Engineer: The target is the Clostridium transcription regulator PadR N-terminal domain-containing protein: MDKELLKGFIDILILSIIKGNDYIYGYNIMKLVNIAAKDNFELQTGTLYIALKRLEKQNFITSKVIEGDNGIKRRHYLITKEGEVQLNKLNGDFNKITELILKFRGGS

The starting nanobody, numbered sequentially along its chain, is: EVQLVESGGGLVQPGRSLTLSCAASGFTYNIAIYGWYRQAPGKQRELVAAIDSGGADYADSVKGRFTISRDNAKNSIYLQMNSLRPEDTALYYCAALDRYTFLEYWGQGTQVTVSS

Predicted starting complex, target first:
């Protein structure tokens, strides 16, 4: 996977996963992405962490440290109202560009 | 637990270079990312550089001037800062991220002051 192409879609991917999985922690986000991606690409921890920090600074997600039953503390993520609005916008943009590309892919 | 100790800060003139060091100790096996952050007075802490197994990444404001590196044998992380500017003046922190918990560990910081 081209690294610049992934940057263009990383926010949709992360926001979608967090919205679909209340109180998900960072390792599970990476695991879900890498299982779904199979051999097509591997999401690196650094790439995910930087994107999460950016999304949190923009107030599209929040995080908190939660202690599990085994006493292990983990950082969990939640999507904000602002993040859901942003995700809806990004999904709309993705659908528009996807339809345009599909229209011309065979003729290009 | 992980402990991080920064060193190498100081007063330097604009255009000069400085190398920051961060010694990591404790249970570092699960650390996926080491990074350098900085905080200028009255400003929020910002990421400067980060390094993981896939390489290094930099804030736009320091790209081309700063280089992060890691010495696994010494369990140390470095920030080479070239062409220093007054706006680089800040308290610089070393940070580490646990790959499984996503908990962050922080050093106490080392001051860098760039002034004539």
């Amino acid at each position: 996977m081209d690294k610049e192409l992934l940057k263009g879609f990383i926010d949709i991917l992360i926001l979608s996963i967090i919205k679909g999985n209340d109180y998900i922690y960072g390792y599970n986000i990476m695991k879900l992405v890498n299982i779904a991606a199979k051999d097509n690409f591997e999401l690196q921890t650094g790439t995910l962490y930087i994107a999460l920090k950016r999304l949190e600074k923009q107030n599209f997600i929040t995080s908190k440290v939660i202690e599990g039953d085994n006493g292990i503390k983990r950082r969990h993520y939640l999507i904000t109202k602002e993040g859901e609005v942003q995700l809806n916008k990004l999904n709309g943009d993705f659908n528009k560009i996807t339809e345009l590309i599909l229209k011309f892919r065979g003729g290009s | 637990e992980v402990q991080l100790v920064e060193s190498g800060g100081g007063l330097v003139q604009p255009g000069r270079s400085l190398t920051l060091s961060c010694a990591a100790s404790g249970f570092t096996y699960n650390i996926a990312i080491y990074g350098w952050y900085r905080q200028a007075p009255g400003k929020q802490r910002e990421l400067v550089a980060a390094i993981d197994s896939g390489g290094a990444d930099y804030a736009d404001s320091v790209k081309g001037r700063f280089t992060i590196s890691r010495d696994n044998a010494k369990n140390s992380i470095y920030l080479q800062m070239n062409s220093l500017r007054p706006e680089d003046t800040a308290l610089y922190y070393c940070a580490a991220l646990d790959r499984y918990t996503f908990l962050e560990y922080w050093g106490q910081g080392t001051q860098v002051t760039v002034s004539s």

Analyst: The structures and binding effects here, however plausible, are computed rather than measured.

Engineer: Tell me whether the D52H variant gains or loses affinity for the target.

Analyst: It gains predicted affinity. In CDR2, aspartate hydrogen-bonds to the backbone of target G46, whereas histidine rests against that residue. A flat ring may suit the helix surface that glycine leaves open. Binder Y37 also picks up target K53, and binder L103 picks up target R74. This variant becomes the baseline.

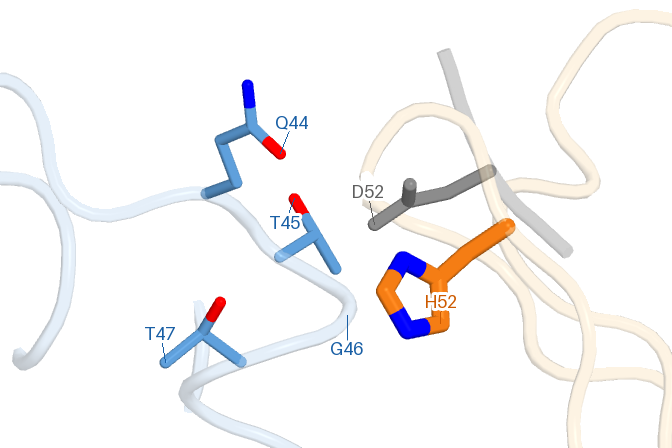
D52H beside target Q44, T45, G46 and T47, with the old side chain gray, the new one orange and target residues blue. Here and below, any dashes link polar atoms that lie close in one sampled model; the text follows the consensus of the predictions, so the two can differ.

Engineer: Does L97D bind less well than the baseline?

Analyst: Yes, it is predicted to bind far less well. This CDR3 leucine lies against target Y49, and with aspartate the nanobody has no reliable placement. Burying a charge against the aromatic ring is probably costly.

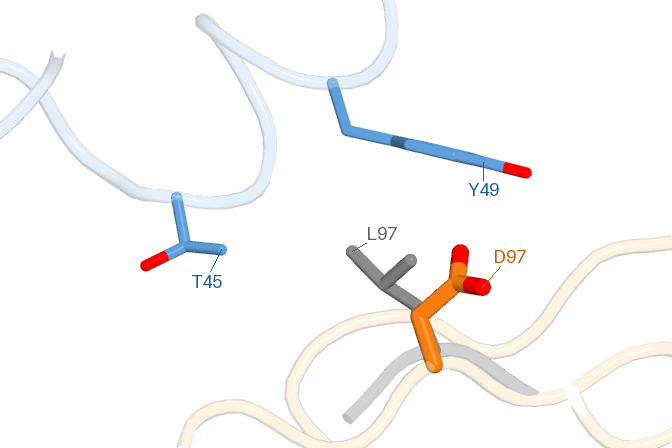
L97D laid onto the baseline's pose, near target T45 and Y49.

Engineer: Is G54S going to bind worse?

Analyst: No, about equally in the prediction. The CDR2 glycine has no consistent partner, while serine reaches target Q44. The added contact brings no clear benefit, so glycine stays.

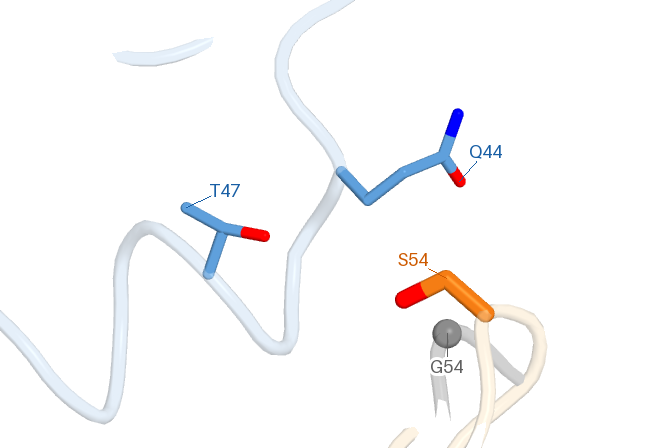
G54S with target Q44 and T47.

Engineer: Quick sanity check on D57M: gain, loss, or wash?

Analyst: A predicted loss. Both side chains contact target I50 from CDR2. Methionine might seem the more natural partner for isoleucine, and the contacts don't explain why it fares worse.

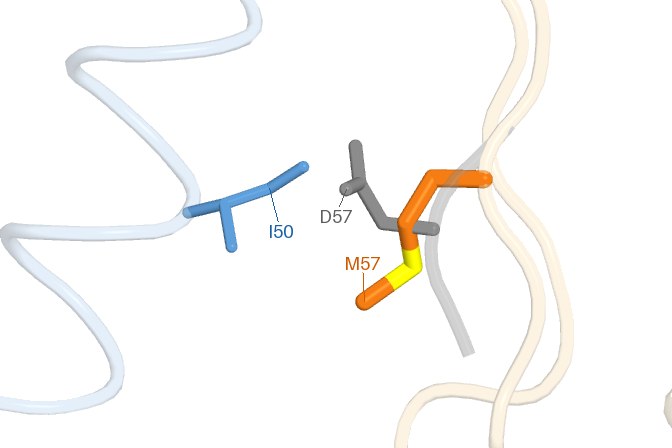
D57M beside target I50.

Engineer: Is F102A deleterious to binding?

Analyst: Yes, it is modelled as deleterious. This CDR3 phenylalanine nestles among target G26, T45, L48, L52 and Y77, and makes a backbone hydrogen bond to target R75. With alanine, the binding arrangement becomes uncertain, presumably because a methyl group leaves that largely hydrophobic pocket empty.

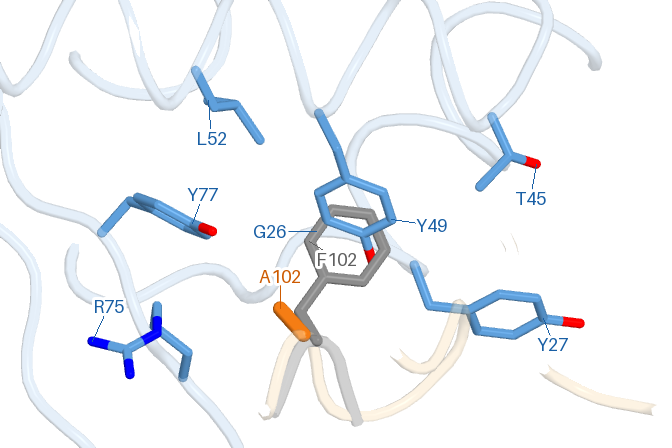
F102A among target G26, T45, L52, R75 and Y77.

Engineer: Does R99K gain or lose affinity?

Analyst: It loses predicted affinity. Arginine and lysine both only graze target Y27 and T45 from CDR3, and both are positive, so the contacts offer no explanation.

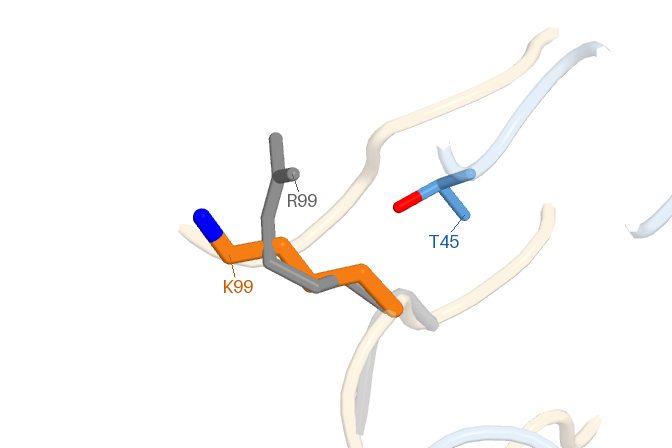
R99K near target T45.

Engineer: Does E104D bind less well than the baseline?

Analyst: Yes, less well, as modelled. The CDR3 glutamate lies against target Y49, hydrogen-bonds to it and forms a salt bridge with target K53. Aspartate keeps the polar links and adds a bridge to target R75, while binder L47 meets target I50. However, the packing on Y49 goes, binder Y37 loses target Y49 and K53, and binder L103 loses target R74. Glutamate's extra length seems to matter more than the added bridge.

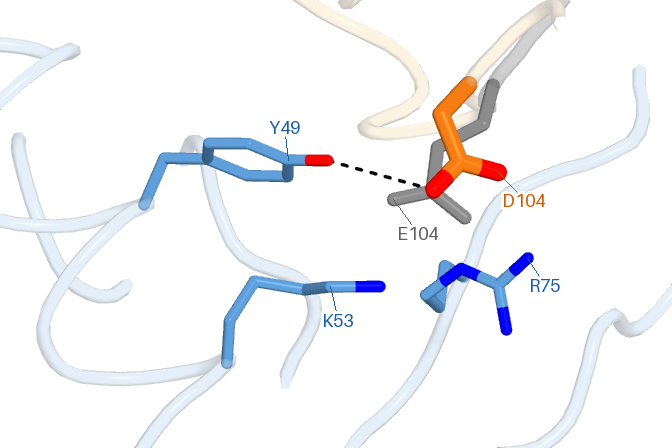
E104D with target Y49, K53 and R75.

Engineer: Is H52L going to bind worse?

Analyst: Yes, it is expected to bind far worse. Histidine sits against target G46, but leucine yields no dependable complex. Since both aspartate and histidine support a pose, I infer that this spot near the target's backbone prefers a polar side chain to a branched hydrocarbon.

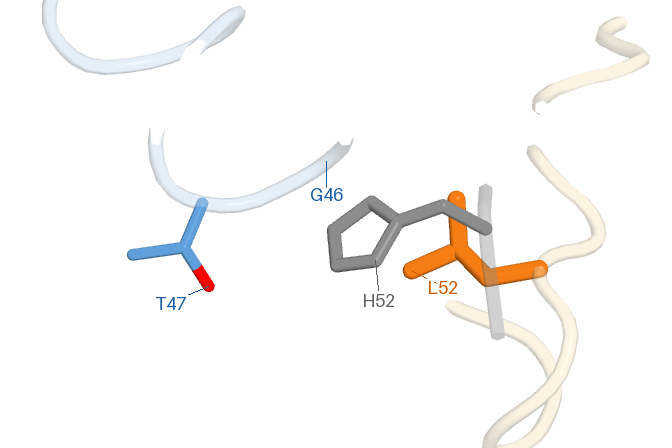
H52L beside target G46 and T47.

Engineer: F102M: gain, loss, or wash?

Analyst: A large predicted loss, with no settled binding mode. Methionine is hydrophobic, but its flexible chain probably cannot reproduce the fit of a rigid ring among target G26, L48 and L52.

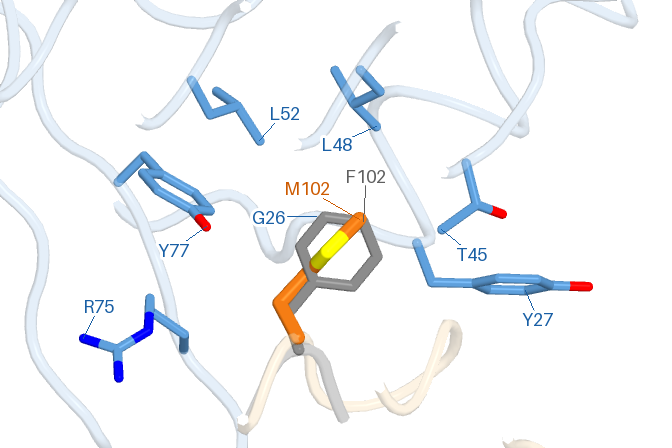
F102M among target G26, T45, L48, L52 and Y77.

Engineer: Is F102T deleterious?

Analyst: Yes, severely so in the prediction, and the nanobody's position is again uncertain. Threonine is short, branched and polar, which likely makes it a poor match for the target leucines that phenylalanine reaches.

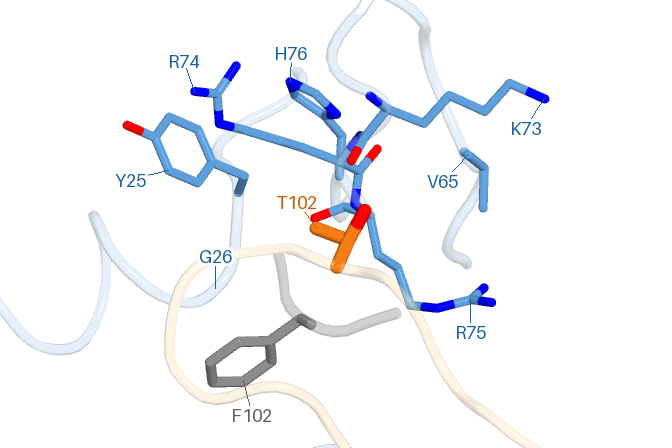
F102T laid onto the baseline's pose, near target G26, V65, K73, R74 and R75.

Engineer: Tell me whether L103E gains or loses affinity.

Analyst: It loses a great deal of predicted affinity. This CDR3 leucine leans on target V65, K73 and R74, and glutamate gives no trustworthy pose. Despite the positive charges nearby, the patch probably offers a nonpolar surface, made of the valine and the carbon stems of lysine and arginine.

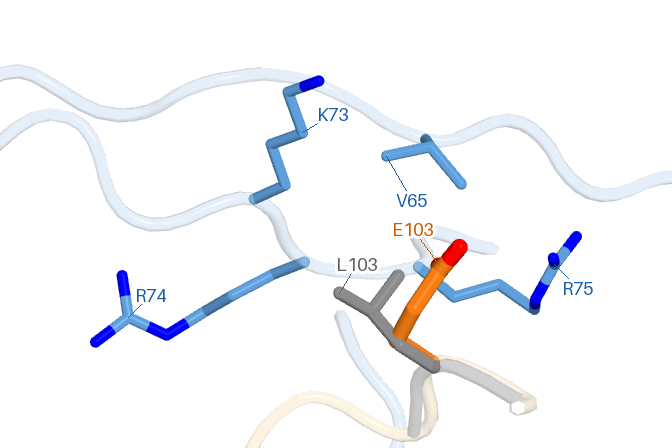
L103E with target V65, K73, R74 and R75.

Engineer: Does I33Y bind less well than the baseline?

Analyst: No, it is predicted to bind about as well. The CDR1 isoleucine touches target T45, G46 and Y49, while tyrosine shifts to Y49 and I50. Binder F102 gains target Y49, but binder Y37 loses its hydrogen bond there, and binder L103 loses target R74. These changes may cancel out, and the edit isn't kept.

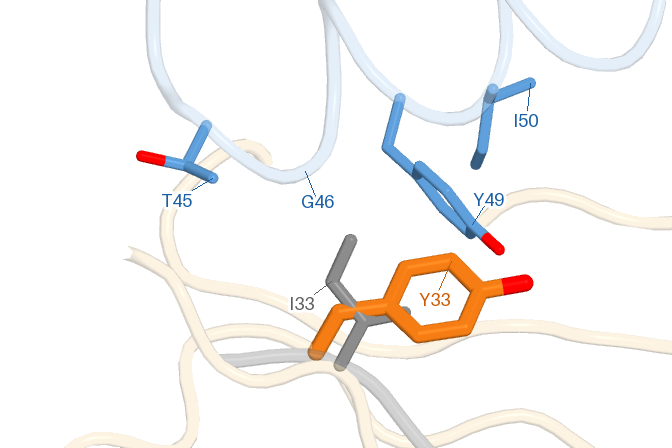
I33Y with target T45, G46, Y49 and I50.

Engineer: Is F102E going to bind worse?

Analyst: Yes, far worse by prediction, and no convincing complex emerges. Replacing the ring with a carboxylate would put a charge beside target L48 and L52, probably with little to repay the loss of its water.

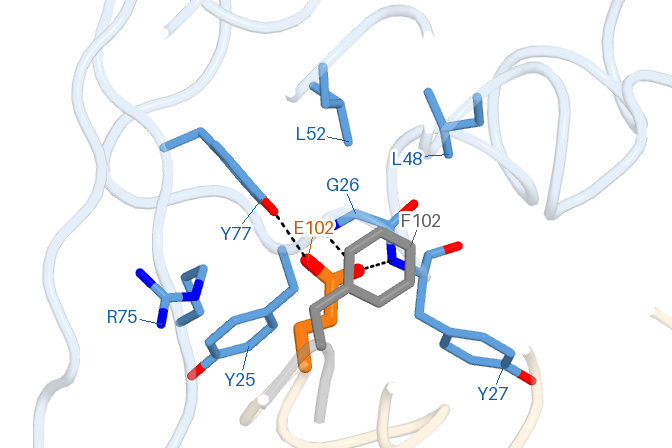
F102E among target G26, L48, L52, R75 and Y77.

Engineer: Quick check on L97K: gain, loss, or wash?

Analyst: A large computed loss. Leucine's contact with target Y49 gives way to an uncertain pose, as it does with aspartate. With both charges faring badly, the position appears to need a nonpolar side chain.

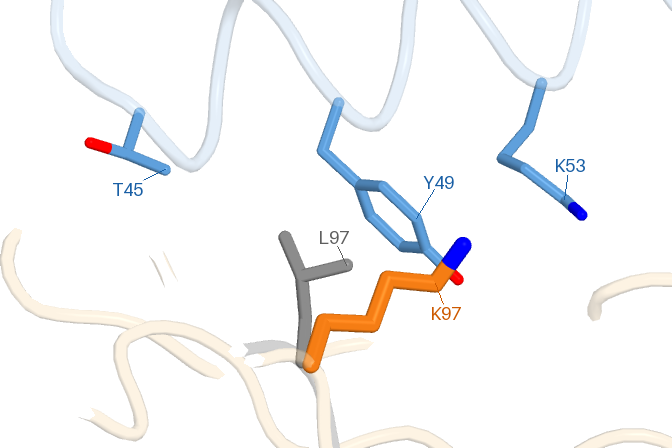
L97K laid onto the baseline's pose, near target T45, Y49 and K53.

Engineer: Is I33V deleterious to binding?

Analyst: No, it is predicted to be highly advantageous. Valine, one carbon smaller, gives up target T45 and G46 but keeps Y49. In CDR3, F102 gains target Y49, L103 moves from target R74 to R75, and E104 adds a salt bridge to R75. Trimming may let that loop seat better, though tyrosine's neutral result argues against a simple size rule. Unlike tyrosine, valine preserves the hydrogen bond from binder Y37. The baseline is now D52H/I33V.

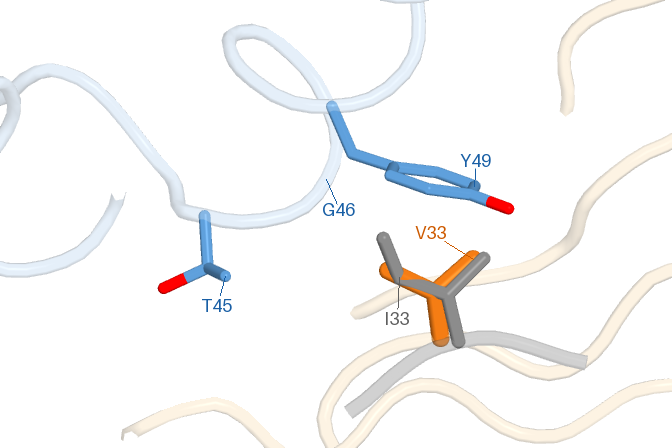
I33V with target T45, G46 and Y49.

Engineer: Does Y100W gain or lose affinity?

Analyst: Neither; predicted affinity is about unchanged. Either CDR3 ring rests on target Y27, suggesting room for different aromatics, although binder F102 loses touch with target Y49. Tyrosine stays.

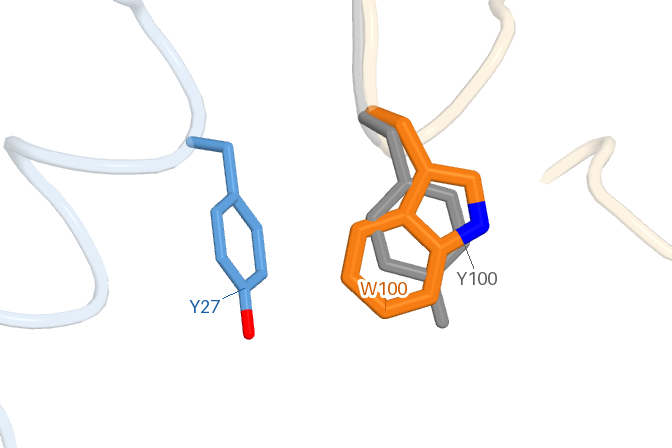
Y100W beside target Y27.

Engineer: Does F102L bind less well than the baseline?

Analyst: Yes, far less well, as modelled. Leucine keeps target G26 and the backbone hydrogen bond to R75, and touches Y77, but loses T45, L48, Y49 and L52. Binder T101 gains target K73, while binder L103 loses target R75. The pocket seems to need the ring's shape as well as its hydrophobicity. The contacts don't explain why alanine's loss is milder than the others here.

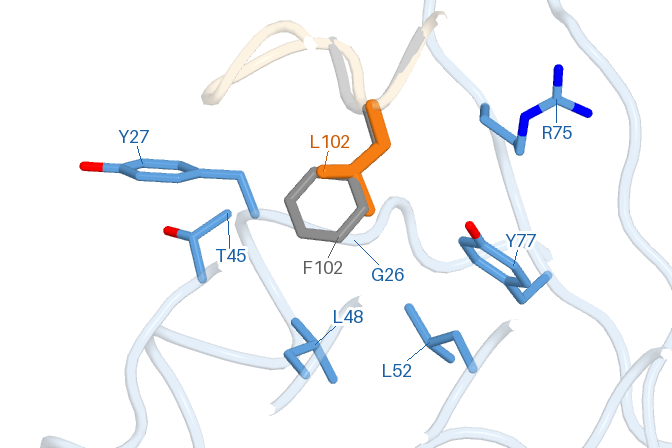
F102L among target G26, T45, L48, L52, R75 and Y77.

Engineer: On this baseline, is E104D going to bind worse?

Analyst: Yes, it is expected to bind far worse. Aspartate retains only the salt bridge to target K53, losing the one to R75 and all contact with Y49. Binder Y37 also comes off target K53, and binder F102 off target Y49. On both baselines, the same charge on a shorter stem appears insufficient.

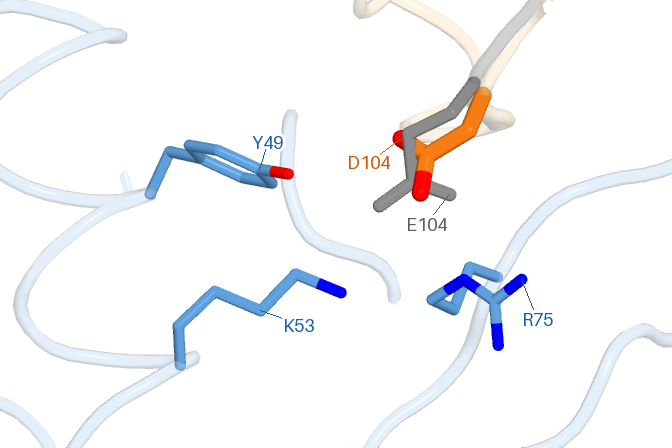
E104D with target Y49, K53 and R75.

Engineer: A50M: gain, loss, or wash?

Analyst: A large predicted loss. The CDR2 alanine only brushes target I50, while methionine presses against it. Binder V33 shifts from target Y49 to T45, binder F102 also loses Y49, and binder Y37 loses target K53. The added bulk plausibly pushes these residues out of place.

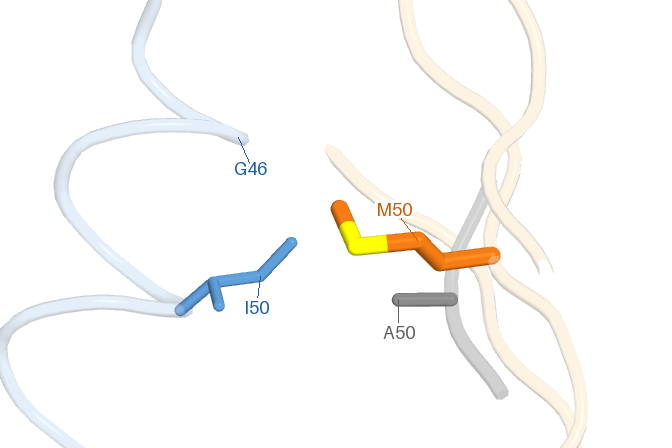
A50M near target G46 and I50.

Engineer: Which design is best overall?

Analyst: D52H/I33V, which has a confidently modelled interface and is predicted to bind far better than the start: EVQLVESGGGLVQPGRSLTLSCAASGFTYNIAVYGWYRQAPGKQRELVAAIHSGGADYADSVKGRFTISRDNAKNSIYLQMNSLRPEDTALYYCAALDRYTFLEYWGQGTQVTVSS

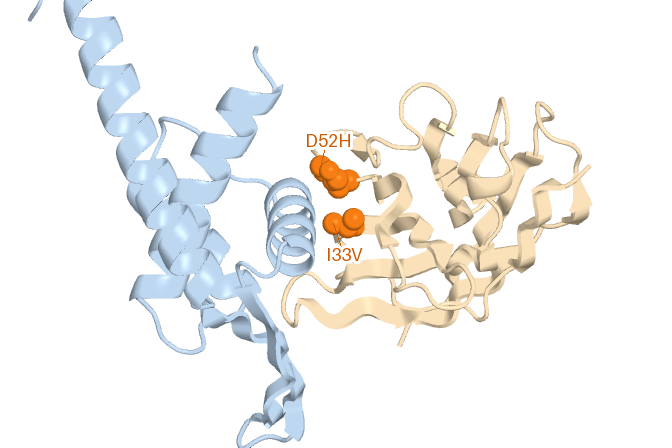
The whole final complex, with the target pale blue, the binder pale orange and the D52H/I33V side chains as orange spheres.

Engineer: What does this target want from a binder?

Analyst: The predictions favor an interface led by CDR3. They call for phenylalanine at binder position 102, in the pocket by target L48 and L52, and nonpolar leucines at 97 and 103, against target Y49 and V65 respectively. Glutamate at 104 has the reach to engage target Y49, K53 and R75, while binder T101 pairs backbone to backbone with R75. Position 100 accepts tyrosine or tryptophan.

Outside CDR3, they favor compact valine at 33 and histidine at 52, with framework Y37 contacting target Y49 and K53. They disfavor charge at 97, glutamate at 103, a shorter acid at 104, leucine at 52, methionine at 50 or 57, lysine at 99, and every replacement tried for F102. An added contact is no guarantee of better predicted binding, especially if it disturbs the residues gathered around target Y49.